Side-chain replacements in a minibinder against a CesT family chaperone

The target is a Tir chaperone protein (CesT) family protein from Desulfovibrionales, possibly a single domain of it.

Target sequence: MTLPQQAADAITSAAGWQPARPSDDGVFRFRLEEDLEMDFFSPDGRTGIFRSTLATLPDTETEADALLKTCAQRAVAASRKRKSILSIDTGRLQLHRAVRLDGLAPDMLARVASDEARAFLNDLAWWQAQTGSKPGQAAAPSPFSLSGFGGSWSPGR

Starting binder sequence: NLPPYYSEEERKEIYKKVKKALKEKGFDVSNFSSDPELSPNLIILVYKGKIYVYYIFKKKKVFLKIN

Co-folded model of the target and the binder:
Amino acid sequence: MTLPQQAADAITSAAGWQPARPSDDGVFRFRLEEDLEMDFFSPDGRTGIFRSTLATLPDTETEADALLKTCAQRAVAASRKRKSILSIDTGRLQLHRAVRLDGLAPDMLARVASDEARAFLNDLAWWQAQTGSKPGQAAAPSPFSLSGFGGSWSPGR
Amino acid sequence: NLPPYYSEEERKEIYKKVKKALKEKGFDVSNFSSDPELSPNLIILVYKGKIYVYYIFKKKKVFLKIN
Repeated sequence: MTLPQQAADAITSAAGWQPARPSDDGVFRFRLEEDLEMDFFSPDGRTGIFRSTLATLPDTETEADALLKTCAQRAVAASRKRKSILSIDTGRLQLHRAVRLDGLAPDMLARVASDEARAFLNDLAWWQAQTGSKPGQAAAPSPFSLSGFGGSWSPGR
Repeated sequence: NLPPYYSEEERKEIYKKVKKALKEKGFDVSNFSSDPELSPNLIILVYKGKIYVYYIFKKKKVFLKIN
């Protein structure tokens, strides 16, 4: 079993999700809610990358420049507490976070993968609020929260 | 700072351009080690062939768009 598969299994097990299988491109895709999605992949088999899309960038250069300046300013402000990183791919503003998978005992790999997934999801929620890319408010709160990976979170009803 | 799937060569070229531009703006780039990803005050975004840089150091700040 590959290290990325072991990490994905640890994440799904910790979250109580169905086991994930990678797509043909090697990407594990986690749909947490209709508007909350997280990819996990490892190009070298040794470093795992969490990734999600925050927004599609405007086609207008002036609007794109203004948005990117604002995002960059907020990224510096958040950098002490939030280690997930902005990037751009194919006209999309994305958030990503790397985690080293190799050199760990299996139980440490499971804990590190789960902890890093939770940290990424917390950063993602924060960035969604910053970029105005929040999904429309659902009719009811989700029972799954971004801190559900071993936090003391109790779902309301 | 840059997505982890950028090649080492791509990273070096981007950081070289960023260091040059910041030096031309009067910033001290001597702390730009071989790994500028360790600078929490530096944001680099690449879009449509342009490099967007936001950098803050010692009360100076700059936002640059580099070809």

All structures and outcomes described here are computed predictions, and none has been checked by experiment.

The first mutant has phenylalanine in place of the binder's Leu2 and serine in place of Tyr52, and it scores far below the starting design. Leu2, in a loop, only grazes the target's His96. Tyr52, on the binder's second strand, hydrogen-bonds to the target's Asp65 and packs against that residue and Leu68. The mutant cannot be placed reliably on the target. Serine is too short to stand in for the ring, which makes it the likelier cause, though the replacements are not separated.

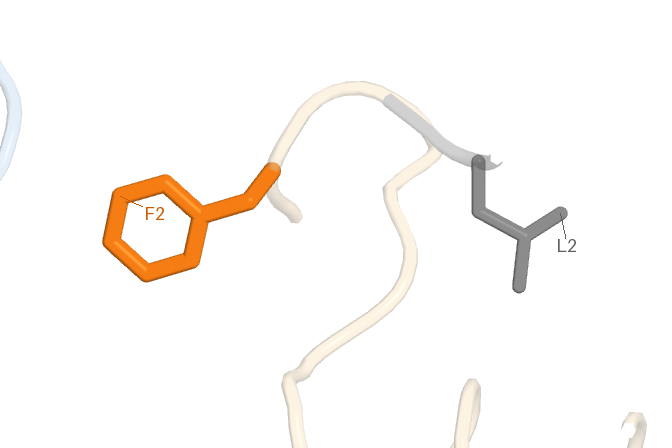
Phenylalanine in place of Leu2, laid onto the earlier pose with no target residue near enough to draw; close-ups show the old side chain in gray, the new in orange and target residues in blue. Dashes in these pictures mark polar contacts in a single prediction; the text follows the consensus of the predictions, so the two can differ.

With glutamate in place of Lys65, the design is expected to be a much weaker binder than the start. This lysine, on the third strand, forms salt bridges with Glu61 and Asp65 on a target helix. After the replacement, no dependable binding pose emerges. Reversing the charge sets a carboxylate against an acidic patch, presumably turning attraction into repulsion.

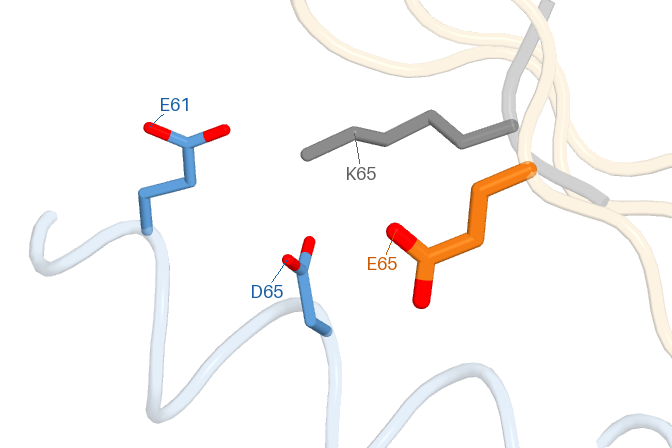
Glutamate in place of Lys65, with the target's Glu61 and Asp65.

Phenylalanine in place of Tyr54 gives a mutant that scores below the start. Either ring, projecting from the second strand, lies against the target's Ala72, Gln73 and Val76, and the binder's Lys50 even gains a salt bridge to the target's Glu61. The lost hydroxyl has no evident hydrogen-bond partner on the target, so the contacts leave the decline unexplained.

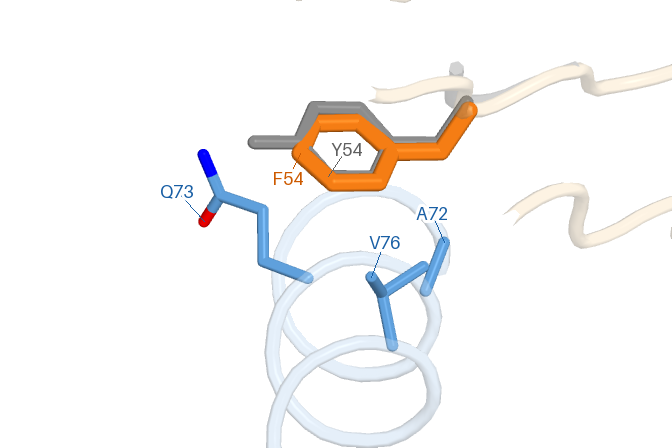
Phenylalanine in place of Tyr54, with the target's Ala72, Gln73 and Val76.

A mutant with tryptophan in place of Tyr5 is expected to be a stronger binder, and becomes the best design so far. The tyrosine, in the N-terminal loop, only brushes the target's Phe41, Ile49, Ser87, Asp89 and Gln94. Tryptophan settles against Phe41, Arg51 and His96 on the target's strands. Its broader ring probably bridges a gap that tyrosine leaves open, and aromatic and arginine side chains make good partners for an indole.

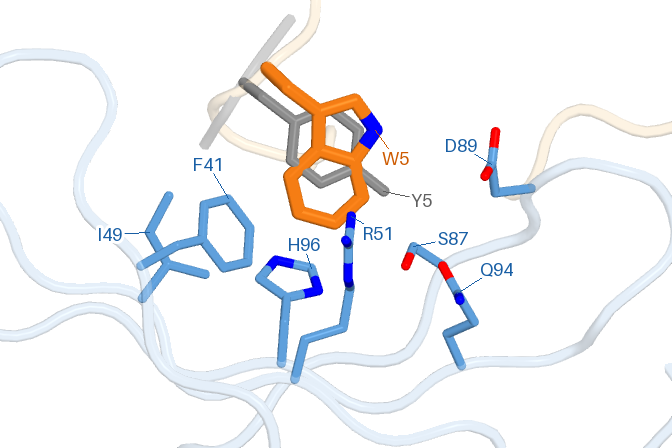
Tryptophan in place of Tyr5, with target residues including Phe41, Arg51 and His96.

Arginine in place of Lys50, together with glutamine in place of Phe57, scores above the Trp5 design, and both are carried forward in the new best design so far. On the second strand, Lys50 hardly reaches the target's Glu61, whereas arginine packs against it and forms a salt bridge. The binder's Lys48 also picks up a salt bridge to the target's Asp59, while Pro4 loses touch with the target's His96. Neither residue at position 57 makes steady target contact. Better charge pairing is a plausible explanation, but an indirect effect of the glutamine cannot be excluded.

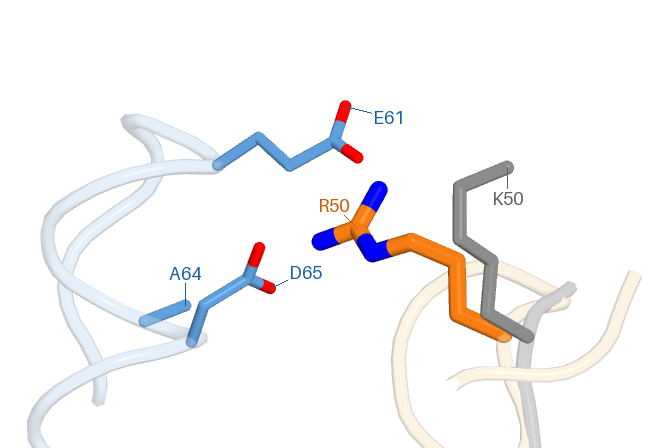
Arginine in place of Lys50, with the target's Glu61, Ala64 and Asp65.

The next mutant carries valine in place of Ile43 and tryptophan in place of Arg50, and scores about level with the best design so far, which is retained. On the first strand, valine covers the same target residues as isoleucine: Ala72, Ala75 and Val76. Tryptophan barely meets the target's Glu61, and the salt bridges from binder positions 48 and 50 disappear. The binder's Tyr47 also loses its hydrogen bond to the backbone of the target's Pro58 and its packing on Ala64, while Pro4 regains the target's His96. Either the lost contacts matter little or something offsets them.

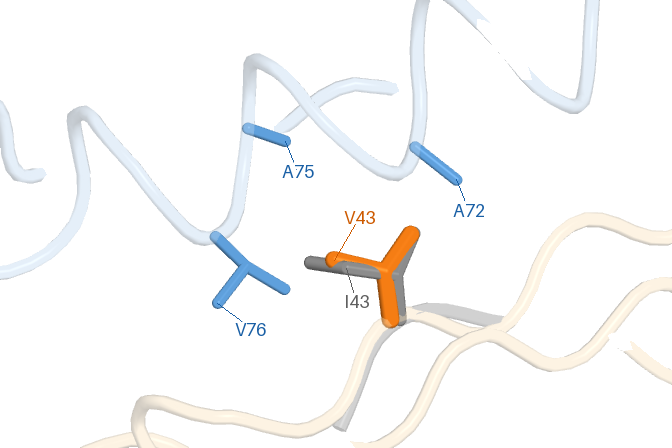
Valine in place of Ile43, with the target's Ala72, Ala75 and Val76.

Tryptophan in place of Pro40 and phenylalanine in place of Ile56 are together expected to make a weaker binder than the best design so far. Loop position 40 keeps its backbone hydrogen bond to the target's Ser79, and the indole adds packing on Ser79 and Arg80. On the second strand, Ile56 rests on the target's Val76, but the larger phenylalanine scarcely touches it.

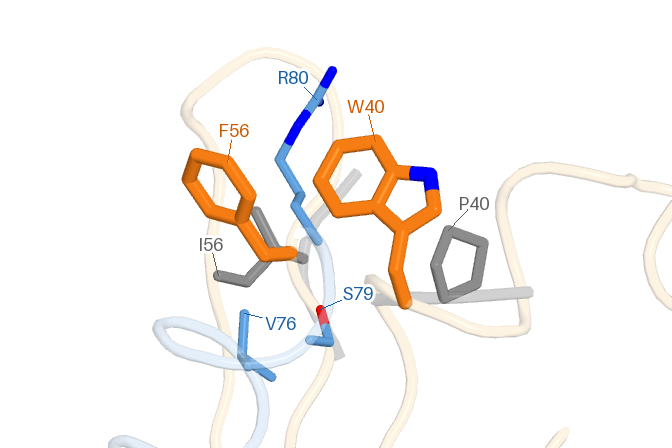
Tryptophan in place of Pro40 and phenylalanine in place of Ile56, with the target's Val76, Ser79 and Arg80.

On its own, tryptophan in place of Pro40 scores much the same as the best design so far and is not kept. It again preserves the backbone hydrogen bond and lies against the target's Ser79 and Arg80, so that extra contact brings no evident benefit. The comparison points to Phe56 as the liability in the previous mutant, perhaps because a rigid ring fits poorly against the target's Val76.

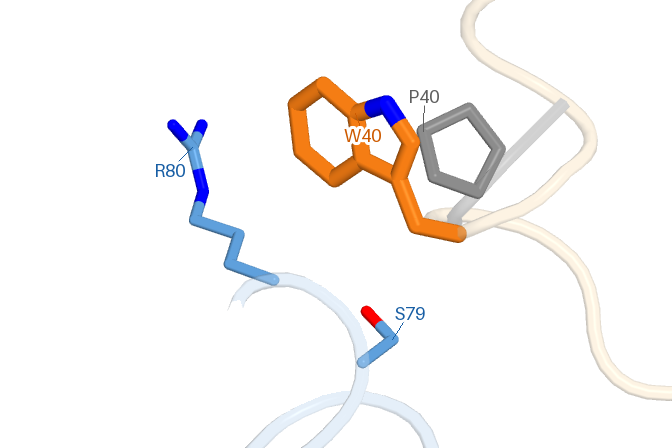
Tryptophan in place of Pro40, with the target's Ser79 and Arg80.

With lysine in place of Pro40 and valine in place of Ile56, the mutant is expected to be a stronger binder and takes over as the best design so far. Valine maintains the contact with the target's Val76 using a smaller branched side chain that suits a strand. Lysine keeps the backbone hydrogen bond to the target's Ser79 and packs against it, but also brings positive charge close to the target's Arg80 and Lys83. These contacts do not readily explain the gain, and neither replacement can take the credit alone.

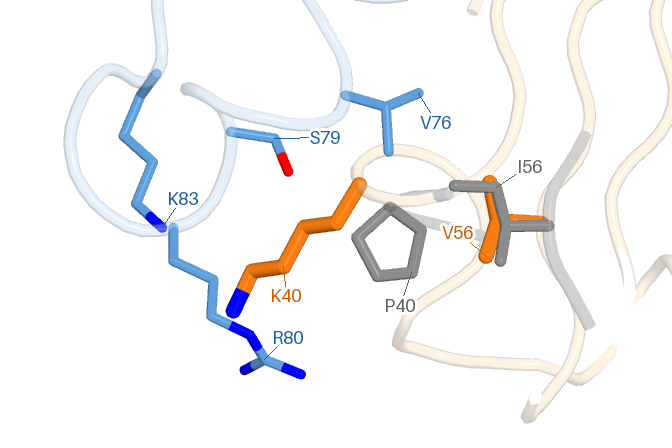
Lysine in place of Pro40 and valine in place of Ile56, with the target's Val76, Ser79, Arg80 and Lys83.

Combining arginine in place of Tyr6 with methionine in place of Arg50 scores below the best design so far. Loop position 6 makes only glancing contact with the target's Ile88 in either form. Methionine gives up the salt bridge to the target's Glu61 and finds no steady partner. That loss may contribute, but the mutant with tryptophan here held level without the bridge, so the replacement at position 6 may matter too.

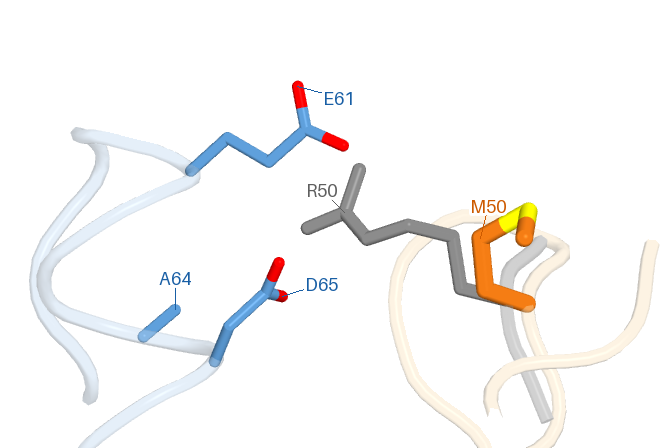
Methionine in place of Arg50, with the target's Glu61, Ala64 and Asp65.

Glutamine in place of Glu37, paired with methionine in place of Tyr54, leaves the expected binding about unchanged, and neither is adopted. Loop position 37 goes from a faint contact with the target's Arg80 to none that persists, and the binder's Lys40 draws away from the target's Ser79 and Lys83. Methionine covers the target's Ala72, Gln73 and Val76 as tyrosine does. A flexible hydrophobic chain can apparently serve on this helix face, so the earlier phenylalanine result is hard to put down to a simple need for the hydroxyl.

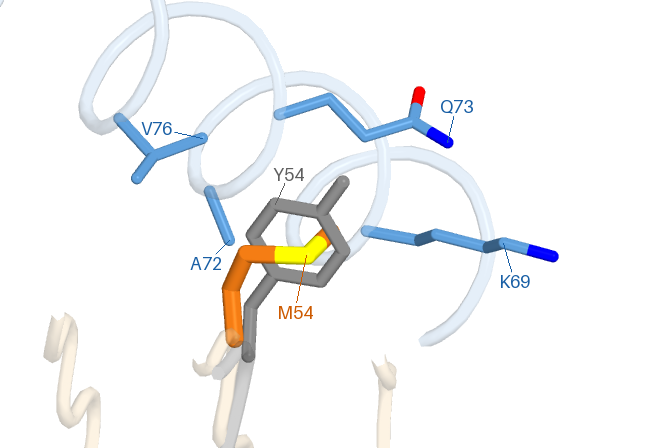
Methionine in place of Tyr54, with the target's Lys69, Ala72, Gln73 and Val76.

A mutant bearing phenylalanine in place of Pro3 and arginine in place of Tyr52 is expected to be a far weaker binder than the best design so far. Phenylalanine packs on the target's Ser87 and His96, as proline does. Arginine makes salt bridges to the target's Glu61 and Asp65 but abandons Leu68. Elsewhere, the binder's Trp5 loses the target's Arg51, and Tyr47 loses its hold on the target's Pro58 and Ala64. Added charge pairing seems a poor substitute for a ring on Leu68, although Phe3 could also be disturbing the loop.

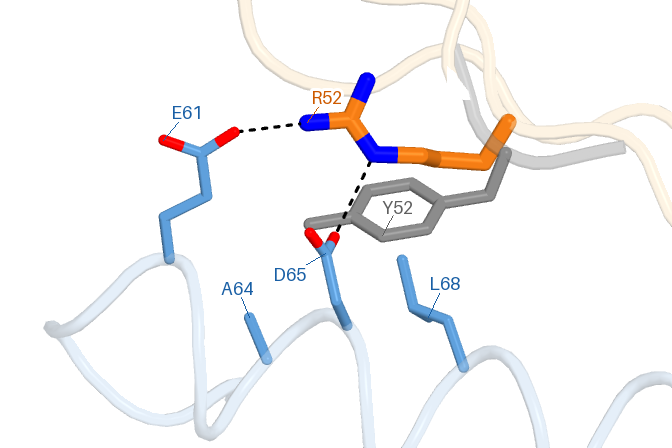
Arginine in place of Tyr52, with the target's Glu61, Ala64, Asp65 and Leu68.

Phenylalanine in place of both Ile43 and Tyr52 scores far below the best design so far. Phe52 still packs on the target's Asp65 and Leu68 but cannot make the hydrogen bond. Phe43 keeps the target's Ala72 and Ala75 while trading Val76 for Leu86. Other contacts shift too, most notably the binder's Trp5, which comes off the target's Phe41 and Arg51. Extra bulk at position 43 may unseat the binder, the missing hydroxyl may be costly, or both.

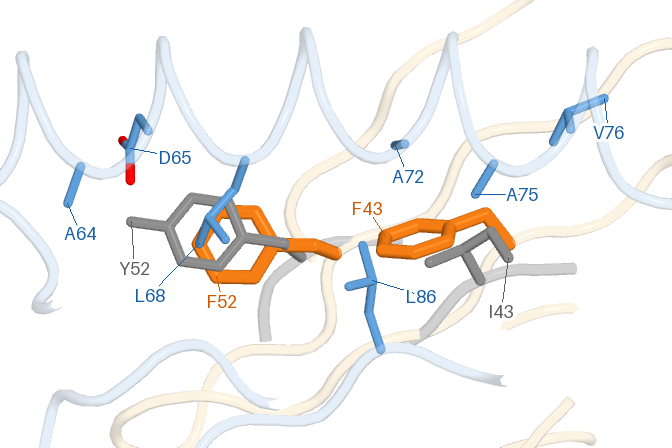
Phenylalanine in place of Ile43 and Tyr52, with target residues including Asp65, Leu68, Ala72, Ala75, Val76 and Leu86.

With asparagine in place of Lys40, the mutant scores on a par with the best design so far, and lysine stays. Asparagine retains the backbone hydrogen bond to the target's Ser79, packs on Ser79 and Arg80, and hydrogen-bonds to Lys83. Exchanging a like charge for a hydrogen bond looks attractive, yet it makes no clear difference, perhaps because water screens these interactions.

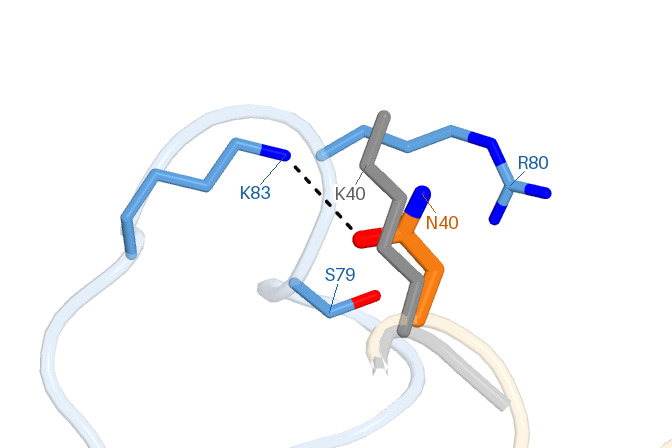
Asparagine in place of Lys40, with the target's Ser79, Arg80 and Lys83.

Putting phenylalanine in place of Tyr47 and tryptophan in place of Tyr52 is expected to give a much weaker binder than the best design so far. Tyr47, on the first strand, nestles among the target's Leu57, Ala64, Leu68, Ile88 and Gly91 and hydrogen-bonds to the backbone of Pro58. The model finds no convincing pose for the mutant. Both tyrosine hydroxyls are gone, and the indole may be too large for the space by the target's Asp65 and Leu68, but these effects cannot be told apart.

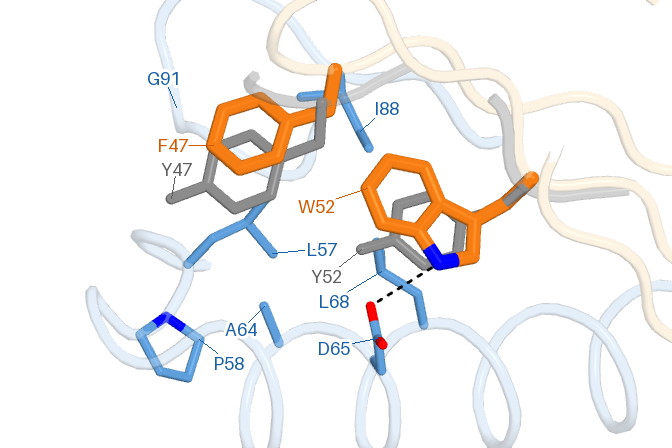
Phenylalanine in place of Tyr47 and tryptophan in place of Tyr52, with target residues including Leu57, Pro58, Asp65, Leu68 and Ile88.

Methionine in place of both Lys40 and Lys65 scores below the best design so far. Met40 keeps the backbone hydrogen bond and packs on the target's Ser79 and Arg80. Met65 still touches the target's Asp65 but forms no salt bridge with it or Glu61. The binder's Arg50 now pairs with Asp65, while Lys48 loses the target's Asp59, and Tyr47 loses the target's Pro58 and Ala64. Given the tolerance of position 40 and the earlier glutamate result, the missing charge at position 65 is the likelier cause.

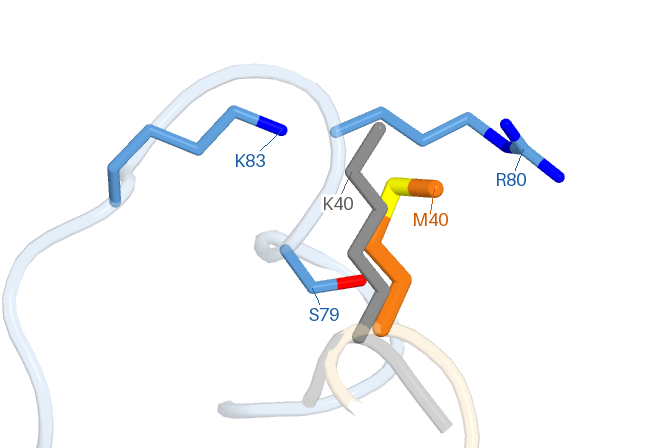
Methionine in place of Lys40, with the target's Ser79, Arg80 and Lys83.

A mutant with glutamine in place of Tyr54 and glutamate in place of Phe63 is expected to be a far weaker binder than the best design so far. Glutamine still lies on the target's Ala72, Gln73 and Val76. Glutamate, on the third strand, keeps the packing on the target's Lys69 and adds a hydrogen bond to Gln73. Among other shifts, the binder's Pro3 and Trp5 lose the target's His96 and Ile49, respectively. Polar groups probably cover this helix face less favorably than the rings, even while touching the same residues, though the share of each replacement is unknown.

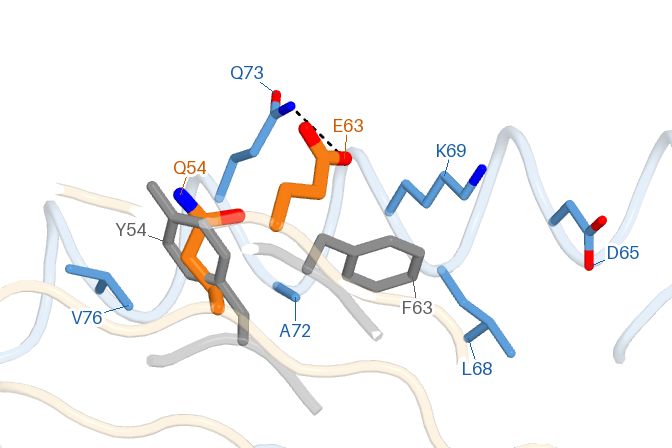
Glutamine in place of Tyr54 and glutamate in place of Phe63, with target residues including Lys69, Ala72, Gln73 and Val76.

Restoring lysine in place of Arg50 scores about the same as the best design so far, so arginine remains. Lysine only skims the target's Glu61, and the binder's Lys48 loses its salt bridge to the target's Asp59, while Phe63 gains contact with the target's Leu68. Those bridges seem dispensable in this background, which cautions against crediting the earlier gain to arginine alone.

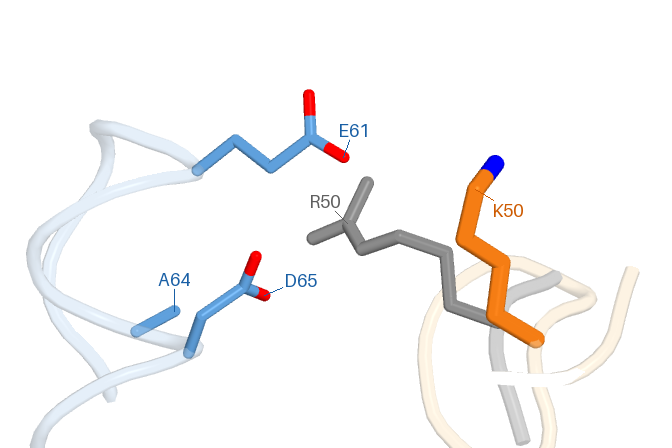
Lysine in place of Arg50, with the target's Glu61, Ala64 and Asp65.

The best design overall carries Trp5, Lys40, Arg50, Val56 and Gln57. It is expected to be a much stronger binder than the start, and its interface is predicted with confidence.

Final binder sequence: NLPPWYSEEERKEIYKKVKKALKEKGFDVSNFSSDPELSKNLIILVYKGRIYVYYVQKKKKVFLKIN

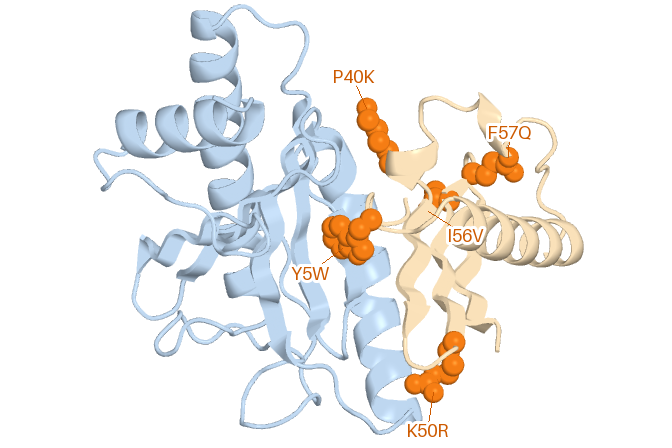
The final complex, with the target in pale blue, the binder in pale orange and side chains that differ from the start as orange spheres.

For this target, the predictions favor a binder sheet that lays hydrophobic side chains along the helix from Ala64 to Val76 and the adjacent strand. On the binder, Ile43 and Val56 meet the target's Val76, Leu45 and Tyr47 cover its Leu68 and Ile88, and Tyr54 and Phe63 shield the stretch from its Lys69 to Val76. Compact branched residues suit positions 43 and 56, and tyrosine or methionine suits position 54. Tyr52 appears especially worth keeping for its combination of packing and hydrogen bonding: every mutant lacking it scores far lower, though each carries a second replacement. The clearest single gains to secure are tryptophan at position 5, against the target's Phe41, Arg51 and His96, and a retained positive charge at position 65, facing the target's Glu61 and Asp65.

Positions 40 and 50 are more permissive, with position 40 holding the target's Ser79 through its backbone whatever the side chain. The predictions argue against an acid at position 65 and phenylalanine at 54 or 56. Less directly, they discourage a bulky ring at 43, removing the Tyr47 hydroxyl, and making 54 and 63 polar together.